Client: My target is a DUF86 domain-containing protein from Epsilonproteobacteria, and the site is a helical surface mixing charged and aromatic side chains.

Target sequence: MECIMNNTLFEMIRLYKEIEKSACIDFEDLRKKNLDEKFFEDYNNIRIVNSFLFNFSKLQDKIGSKLFKKFLYELQEIDSFEVSMIEILNILEKLNILQIDEWQRLREIRNILAHEYTYDLNERIENIQIAMEGFTFLQKILNRIEKKANETLKR

Starting minibinder: DDEDDEEMEEILQKGIAFALEQGVSPKVIKKILKENDKSDAANTLMYIGKHKYYAKQNGLEFDPEELFQ

Co-folded model of the target and the binder:
């Protein structure tokens, strides 16, 4: 018996909202700061950035790989977890959960954060800024899923 | 579907290489790989590697063994 088999959709949403909350604390701290050379001279700022990027990437990965399929399965929009991501995204767009172009941008951001690690200051600043923009979109997707699940699946 | 698997594998391999470059021991890397799926492992390796790099740049140490208690 595996832990995933025991999770309900709502337990998954709760767990992922905890990740979102952790990223949001760091996001709010980062919004208040000037992202410049002096910012990176303070290791505490670097710890905030690393925590934010970790939670952002984790949240996006979990939403894309697990939550979308579980959500649509429970809504009876799919009857198998073998459906393609393209089909999943089309259904989610029809449900007004996301726009496909915006999700594709999130995938690009995720790849930039994972593939193109760099020590160049300007690129580091830009990557943090685009991840912060992407985070607000992830928040909206998670909230829309939660709202739809509550409206459709709870009495 | 094949592209998604290849993409995550590439991300994971980059995470492994980066962690090794920053001095994360092969023992820690193997434990992370054993205990996590590819996505979680890649994120954890990048996190640890970045902390080792930045700690060293600031005259500090980061002990990744603390993640395992």
């Amino acid at each position: 018996m595996e832990c995933i088999m025991n999770n309900t959709l709502f337990e998954m949403i709760r767990l992922y909202k905890e990740i979102e909350k952790s990223a949001c604390i760091d996001f709010e701290d980062l919004r208040k700061k000037n992202l410049d050379e002096k910012f990176f001279e303070d290791y505490n700022n670097i710890r905030i950035v690393n925590s934010f990027l970790f939670n952002f990437s984790k949240l996006q990965d979990k939403i894309g790989s697990k939550l979308f399929k579980k959500f649509l399965y429970e809504l009876q929009e799919i009857d198998s977890f073998e459906v393609s991501m393209i089909e999943i995204l089309n259904i989610l767009e029809k449900l007004n959960i996301l726009q496909i172009d915006e999700w594709q941008r999130l995938r690009e951001i995720r790849n930039i954060l994972a593939h193109e690690y760099t020590y160049d200051l300007n690129e580091r600043i830009e990557n943090i800024q685009i991840a912060m923009e992407g985070f607000t979109f992830l928040q909206k997707i998670l909230n829309r899923i939660e709202k739809k699940a509550n409206e459709t699946l709870k009495r | 579907d094949d592209e998604d698997d290849e993409e995550m594998e590439e991300i994971l391999q980059k995470g492994i290489a980066f962690a090794l470059e920053q001095g994360v021991s092969p023992k820690v890397i193997k434990k992370i790989l054993k205990e996590n799926d590819k996505s979680d492992a890649a994120n954890t390796l990048m996190y640890i590697g970045k902390h080792k790099y930045y700690a060293k740049q600031n005259g500090l140490e980061f002990d990744p063994e603390e993640l395992f208690q």

Consultant: All structures and binding changes here are computed, with none measured experimentally. Binder helix 1 runs past target R107, A114 and Y117, while helix 3 stretches from target K62 across F54 to Y43.

Client: What does F18→V + Y47→F + Y54→R do to the binder?

Consultant: It gives a large predicted loss, with no reliable pose. Originally, binder F18 touches target Y117, Y47 meets target N50 and F54, and Y54 hydrogen-bonds to target Y117 and R124. Arginine may repel R124, though no substitution is isolated.

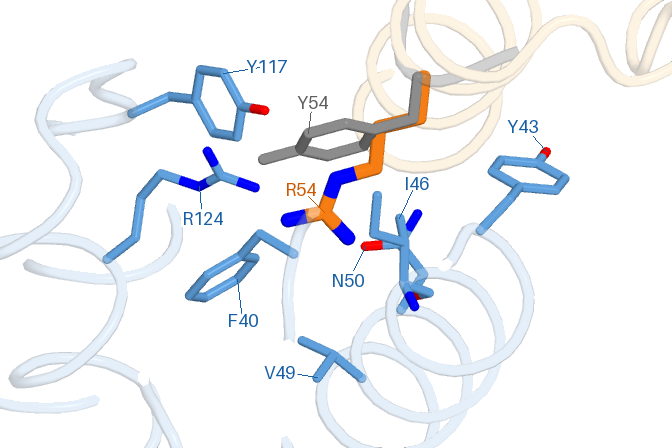
Y54→R overlaid on the earlier pose, old side chain gray and new orange, with target Y43, I46 and R124 in blue. Each close-up shows one of several predicted models, with close polar atoms joined by dashes; some don't hold up in repeat predictions, and the text doesn't count them.

Client: And E7→T + H51→F + Y53→K?

Consultant: This variant is expected to be a much weaker binder and cannot be confidently placed. Threonine cannot keep E7's salt bridge to target R107, nor phenylalanine H51's hydrogen bond to target Y43. The binder also loses Y53's ring against target Y119.

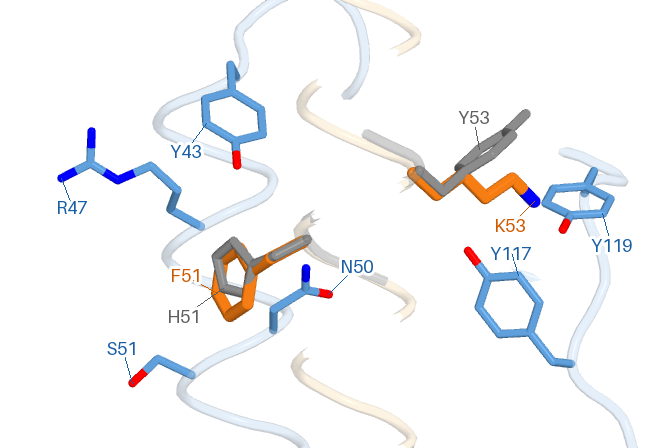
H51→F + Y53→K overlaid on the earlier pose, near target Y43, N50 and Y119.

Client: What about F18→L + N43→L + M46→L?

Consultant: A predicted gain makes this the incumbent, the design that further substitutions build on. Binder L18 still touches target Y117. L43 gives up hydrogen bonds to target D61 and R110 but lies against F54, S57 and now K58. L46 settles onto target A114, which methionine only grazed. Binder D4 and E7 also gain salt bridges to target R110, so both nonpolar fit and charge pairing may contribute.

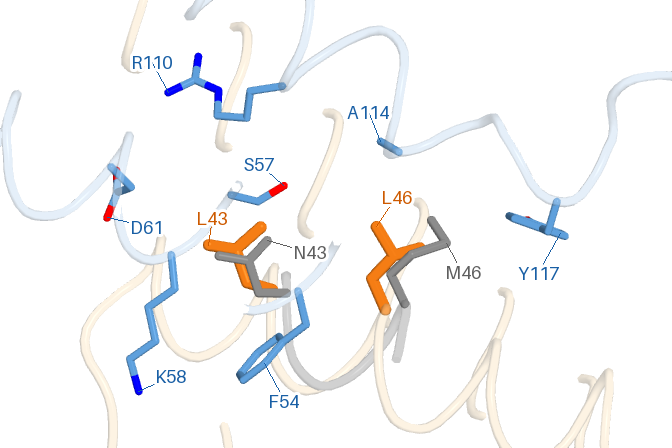
N43→L + M46→L beside target F54, S57, K58 and A114.

Client: How does E7→N + Y54→R + A55→G fare?

Consultant: The predicted loss is large, leaving no dependable pose. Asparagine lacks the charge that pairs E7 with target R107 and R110, and arginine again puts a positive charge by target R124. Glycine removes A55's methyl from target Y43 and may loosen the helix.

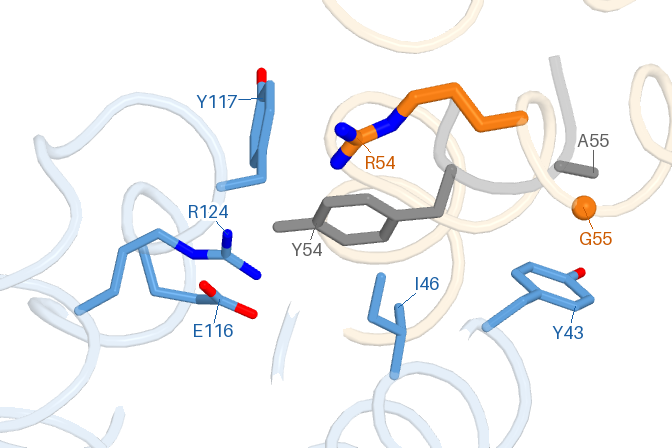
Y54→R + A55→G overlaid on the earlier pose, near target Y43, I46 and R124.

Client: And I11→F + L18→F + H51→T?

Consultant: It is expected to bind far more weakly, and its placement is uncertain. Binder I11 rests on target A114, where a ring may be too bulky. F18 merely restores the starting residue, and H51 only brushes the target in the incumbent, but neither substitution can be cleared.

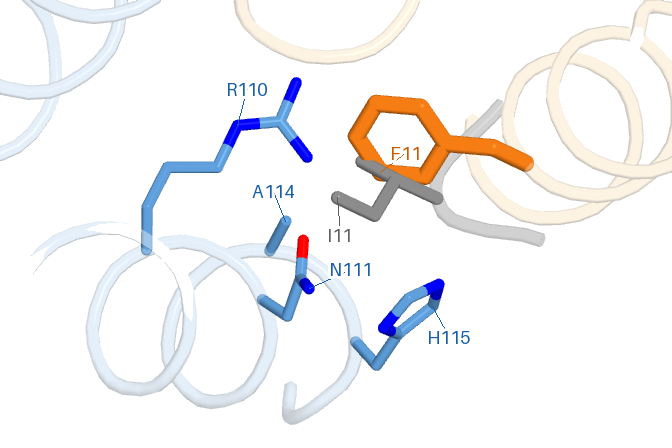
I11→F beside target R110, N111, A114 and H115.

Client: What happens with E7→D + D40→S + N58→D?

Consultant: A large loss is predicted, without a settled pose. The shorter aspartate may not reach target R107 and R110 as E7 does. Serine cannot maintain D40's salt bridge to target K62, and binder D58 brings a charge to where asparagine touches target Y43.

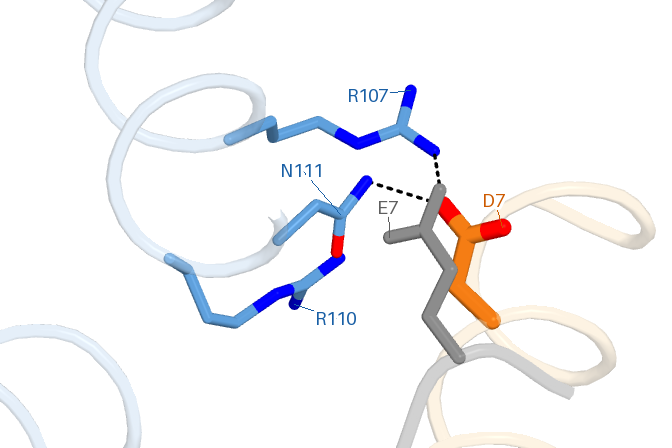
E7→D beside target R107, R110 and N111.

Client: And I11→F + K50→N?

Consultant: This is expected to be a weaker binder. F11 loses I11's contact with target A114 and only skims R110. Binder N50 hydrogen-bonds to the target's L113 backbone but surrenders lysine's salt bridge to target E116 and contact with Y117. Binder D4 and E7 also disengage from target R110, so the new bond seems insufficient compensation.

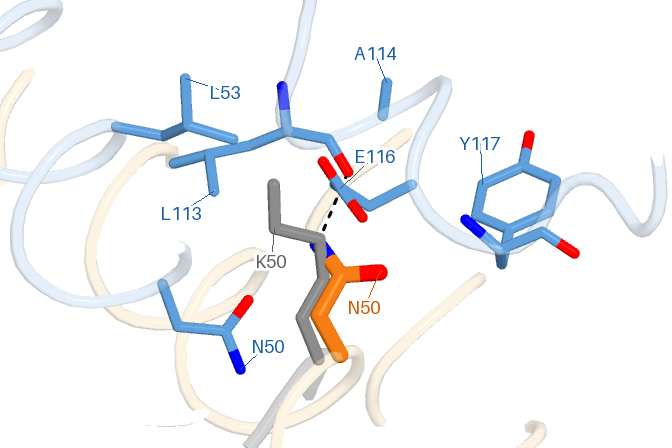
K50→N beside target L113, E116 and Y117.

Client: What of L43→V + Y47→I + L60→K?

Consultant: That brings a large predicted loss and no trustworthy pose. Binder L43 and Y47 both cover target F54, while L60 touches target Y43. Smaller, beta-branched replacements may cover F54 poorly and destabilize helix 3.

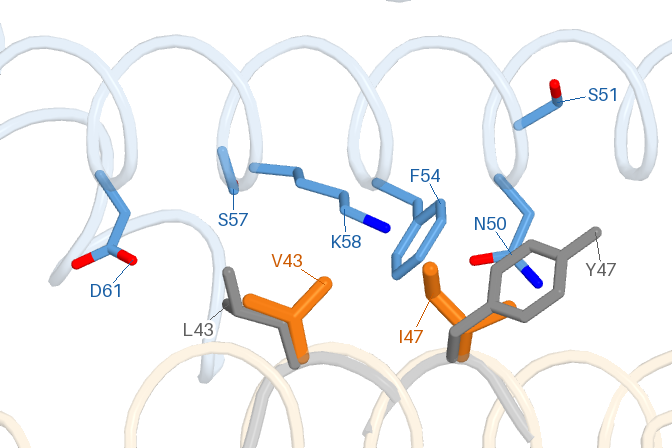
L43→V + Y47→I overlaid on the earlier pose, near target N50, F54 and S57.

Client: And K52→A + L60→K?

Consultant: This variant is expected to be a stronger binder and becomes the incumbent. Binder position 52 has no consistent target contact either way, K60 touches target Y43 as leucine did, and A55 loses its contact there. The contacts don't explain the gain.

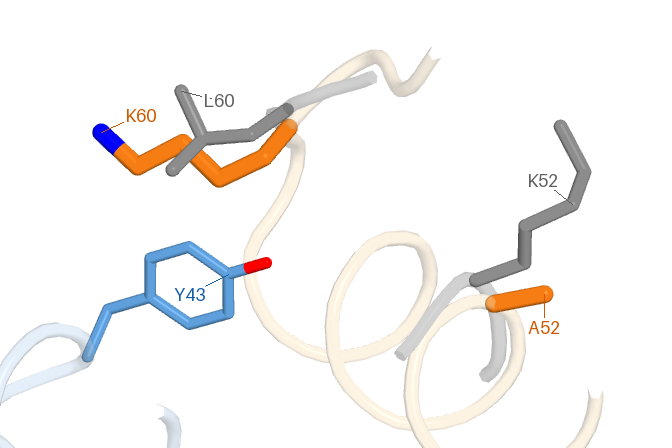
K52→A + L60→K, shown with target Y43.

Client: How about D4→E + E7→A + Y54→L?

Consultant: The prediction is a large loss, with the pose unresolved. Binder D4 and E7 both pair with target R107 and R110, and this lengthens one acid and removes the other. Leucine also cannot supply Y54's hydrogen bond to target R124.

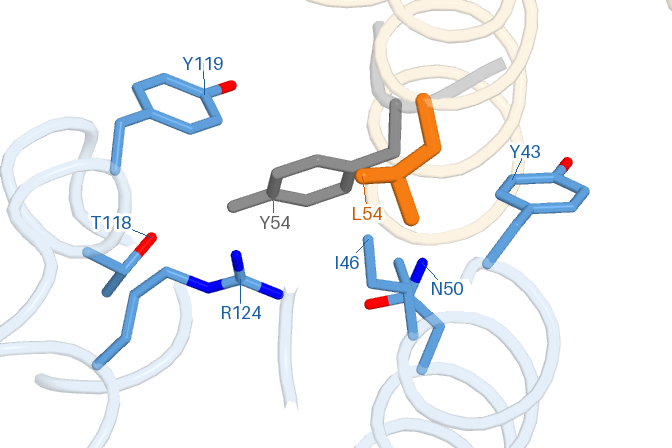
Y54→L overlaid on the earlier pose, near target Y43, I46 and R124.

Client: And I11→V + L18→M + E21→Q?

Consultant: A much weaker binder is expected, with no convincing placement. Valine trims the side chain resting on target A114, while binder L18 and E21 make no lasting contact in the incumbent. That hardly accounts for so large an effect.

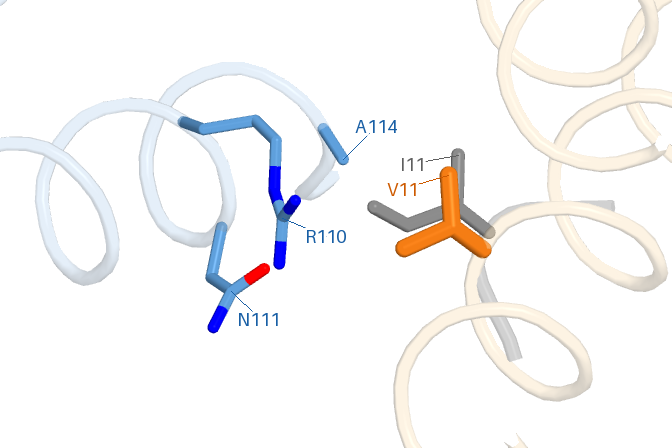
I11→V overlaid on the earlier pose, near target R110, N111 and A114.

Client: What does L18→Y + D37→S do?

Consultant: It causes a large predicted loss and leaves the pose in doubt. Binder L18 has no steady partner, and D37 only grazes target K62 and K66, so the contacts say little. Tyrosine's bulk or reduced attraction to those lysines might matter.

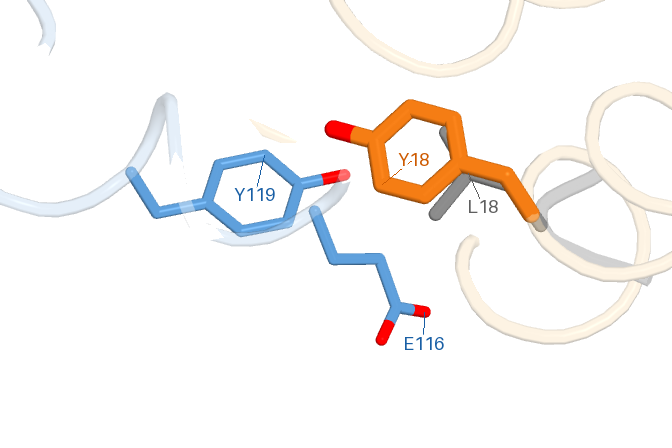
L18→Y overlaid on the earlier pose, near target E116 and Y119.

Client: And K14→N + L46→F + Y47→F?

Consultant: Here the predicted loss is large. Binder N14 trades contact with target H115 for a hydrogen bond to A114's backbone. F46 adds contact with target L113, and F47 with target L53, but binder K50 loses its hydrogen bond to L113's backbone. Perhaps the ring at 46 displaces it; added contacts need not mean better fit.

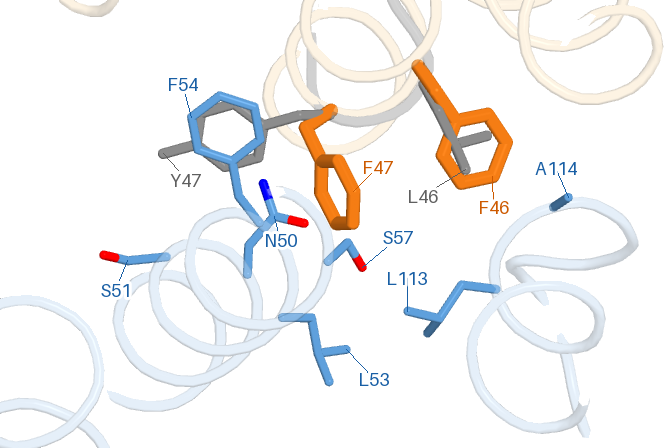
L46→F + Y47→F beside target L53, F54, L113 and A114.

Client: What about T44→S + Y47→F + L67→Y?

Consultant: It yields a predicted gain and is the new incumbent. Binder F47 lies against target L53, F54 and S57, with a backbone hydrogen bond to target N50. Unlike leucine, binder Y67 engages the target, hydrogen-bonding to N50 and touching F54. S44, like threonine, scarcely reaches F54. The two rings plausibly share this patch, one covering nonpolar surface and the other offering a hydroxyl, though neither earns sole credit.

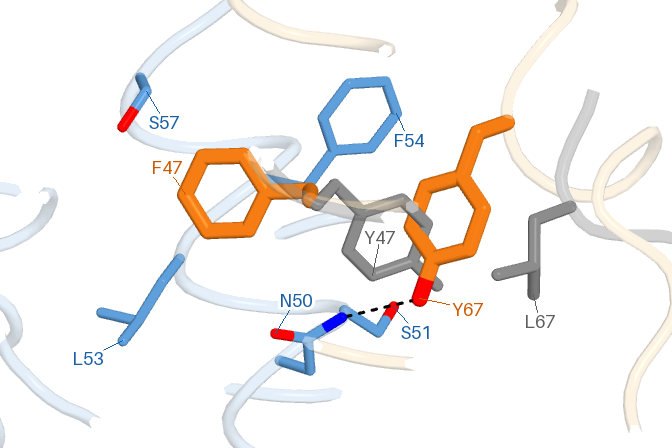
Y47→F + L67→Y beside target N50, L53, F54 and S57.

Client: And L18→V + H51→Q + K60→R?

Consultant: That is a predicted loss. Binder V18 and R60 retain contact with target Y117 and Y43, respectively. Q51 hydrogen-bonds to target N50 instead of Y43, while binder F47 loses its bond to N50 and contact with target L53, and K14 its bond to target H115. Glutamine may be competing for N50.

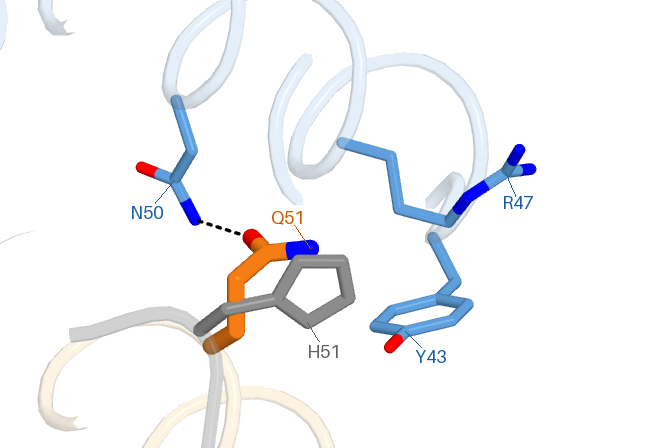
H51→Q beside target Y43, R47 and N50.

Client: How does M8→L + L43→R + F47→Y fare?

Consultant: It is expected to be a far weaker binder, lacking a reliable pose. Binder M8 lies against target D61 and R110, which leucine may fit poorly. Arginine replaces L43 on target S57, risking repulsion from target K58 and R110. The restored hydroxyl at 47 might crowd binder Y67.

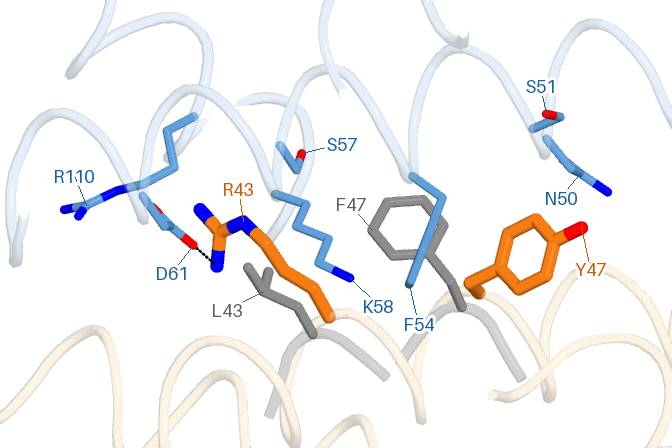
L43→R + F47→Y beside target N50, F54, S57, K58 and R110.

Client: Which design comes out best?

Consultant: The incumbent carrying F18→L + N43→L + T44→S + M46→L + Y47→F + K52→A + L60→K + L67→Y, a large predicted gain over the start, with a confidently modelled interface.

Its sequence: DDEDDEEMEEILQKGIALALEQGVSPKVIKKILKENDKSDAALSLLFIGKHAYYAKQNGKEFDPEEYFQ

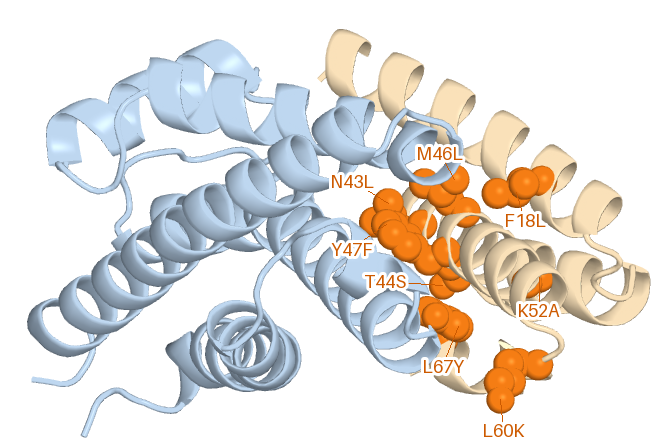
The final complex, target pale blue and binder pale orange, with side chains that differ from the start as orange spheres.

Client: So what does this target want?

Consultant: The predictions favor a nonpolar center: binder L43 on target S57, L46 on target A114, and F47 over target L53 and F54, with Y67 alongside bonding to target N50. Around it they favor complementary charges: binder D4 and E7 facing target R107 and R110, D37 and D40 facing target K66 and K62, and K50 facing target E116. Binder Y54 offers a ring to target I46 and a hydrogen bond to R124, while binder H51 bonds to target Y43.

Because substitutions come in groups, individual preferences remain inferences. Still, the predictions argue against shortening or neutralizing binder E7, resizing I11, replacing H51 or Y54, putting a ring at 46, or placing arginine at 43 or 54, near the target's own positive charges.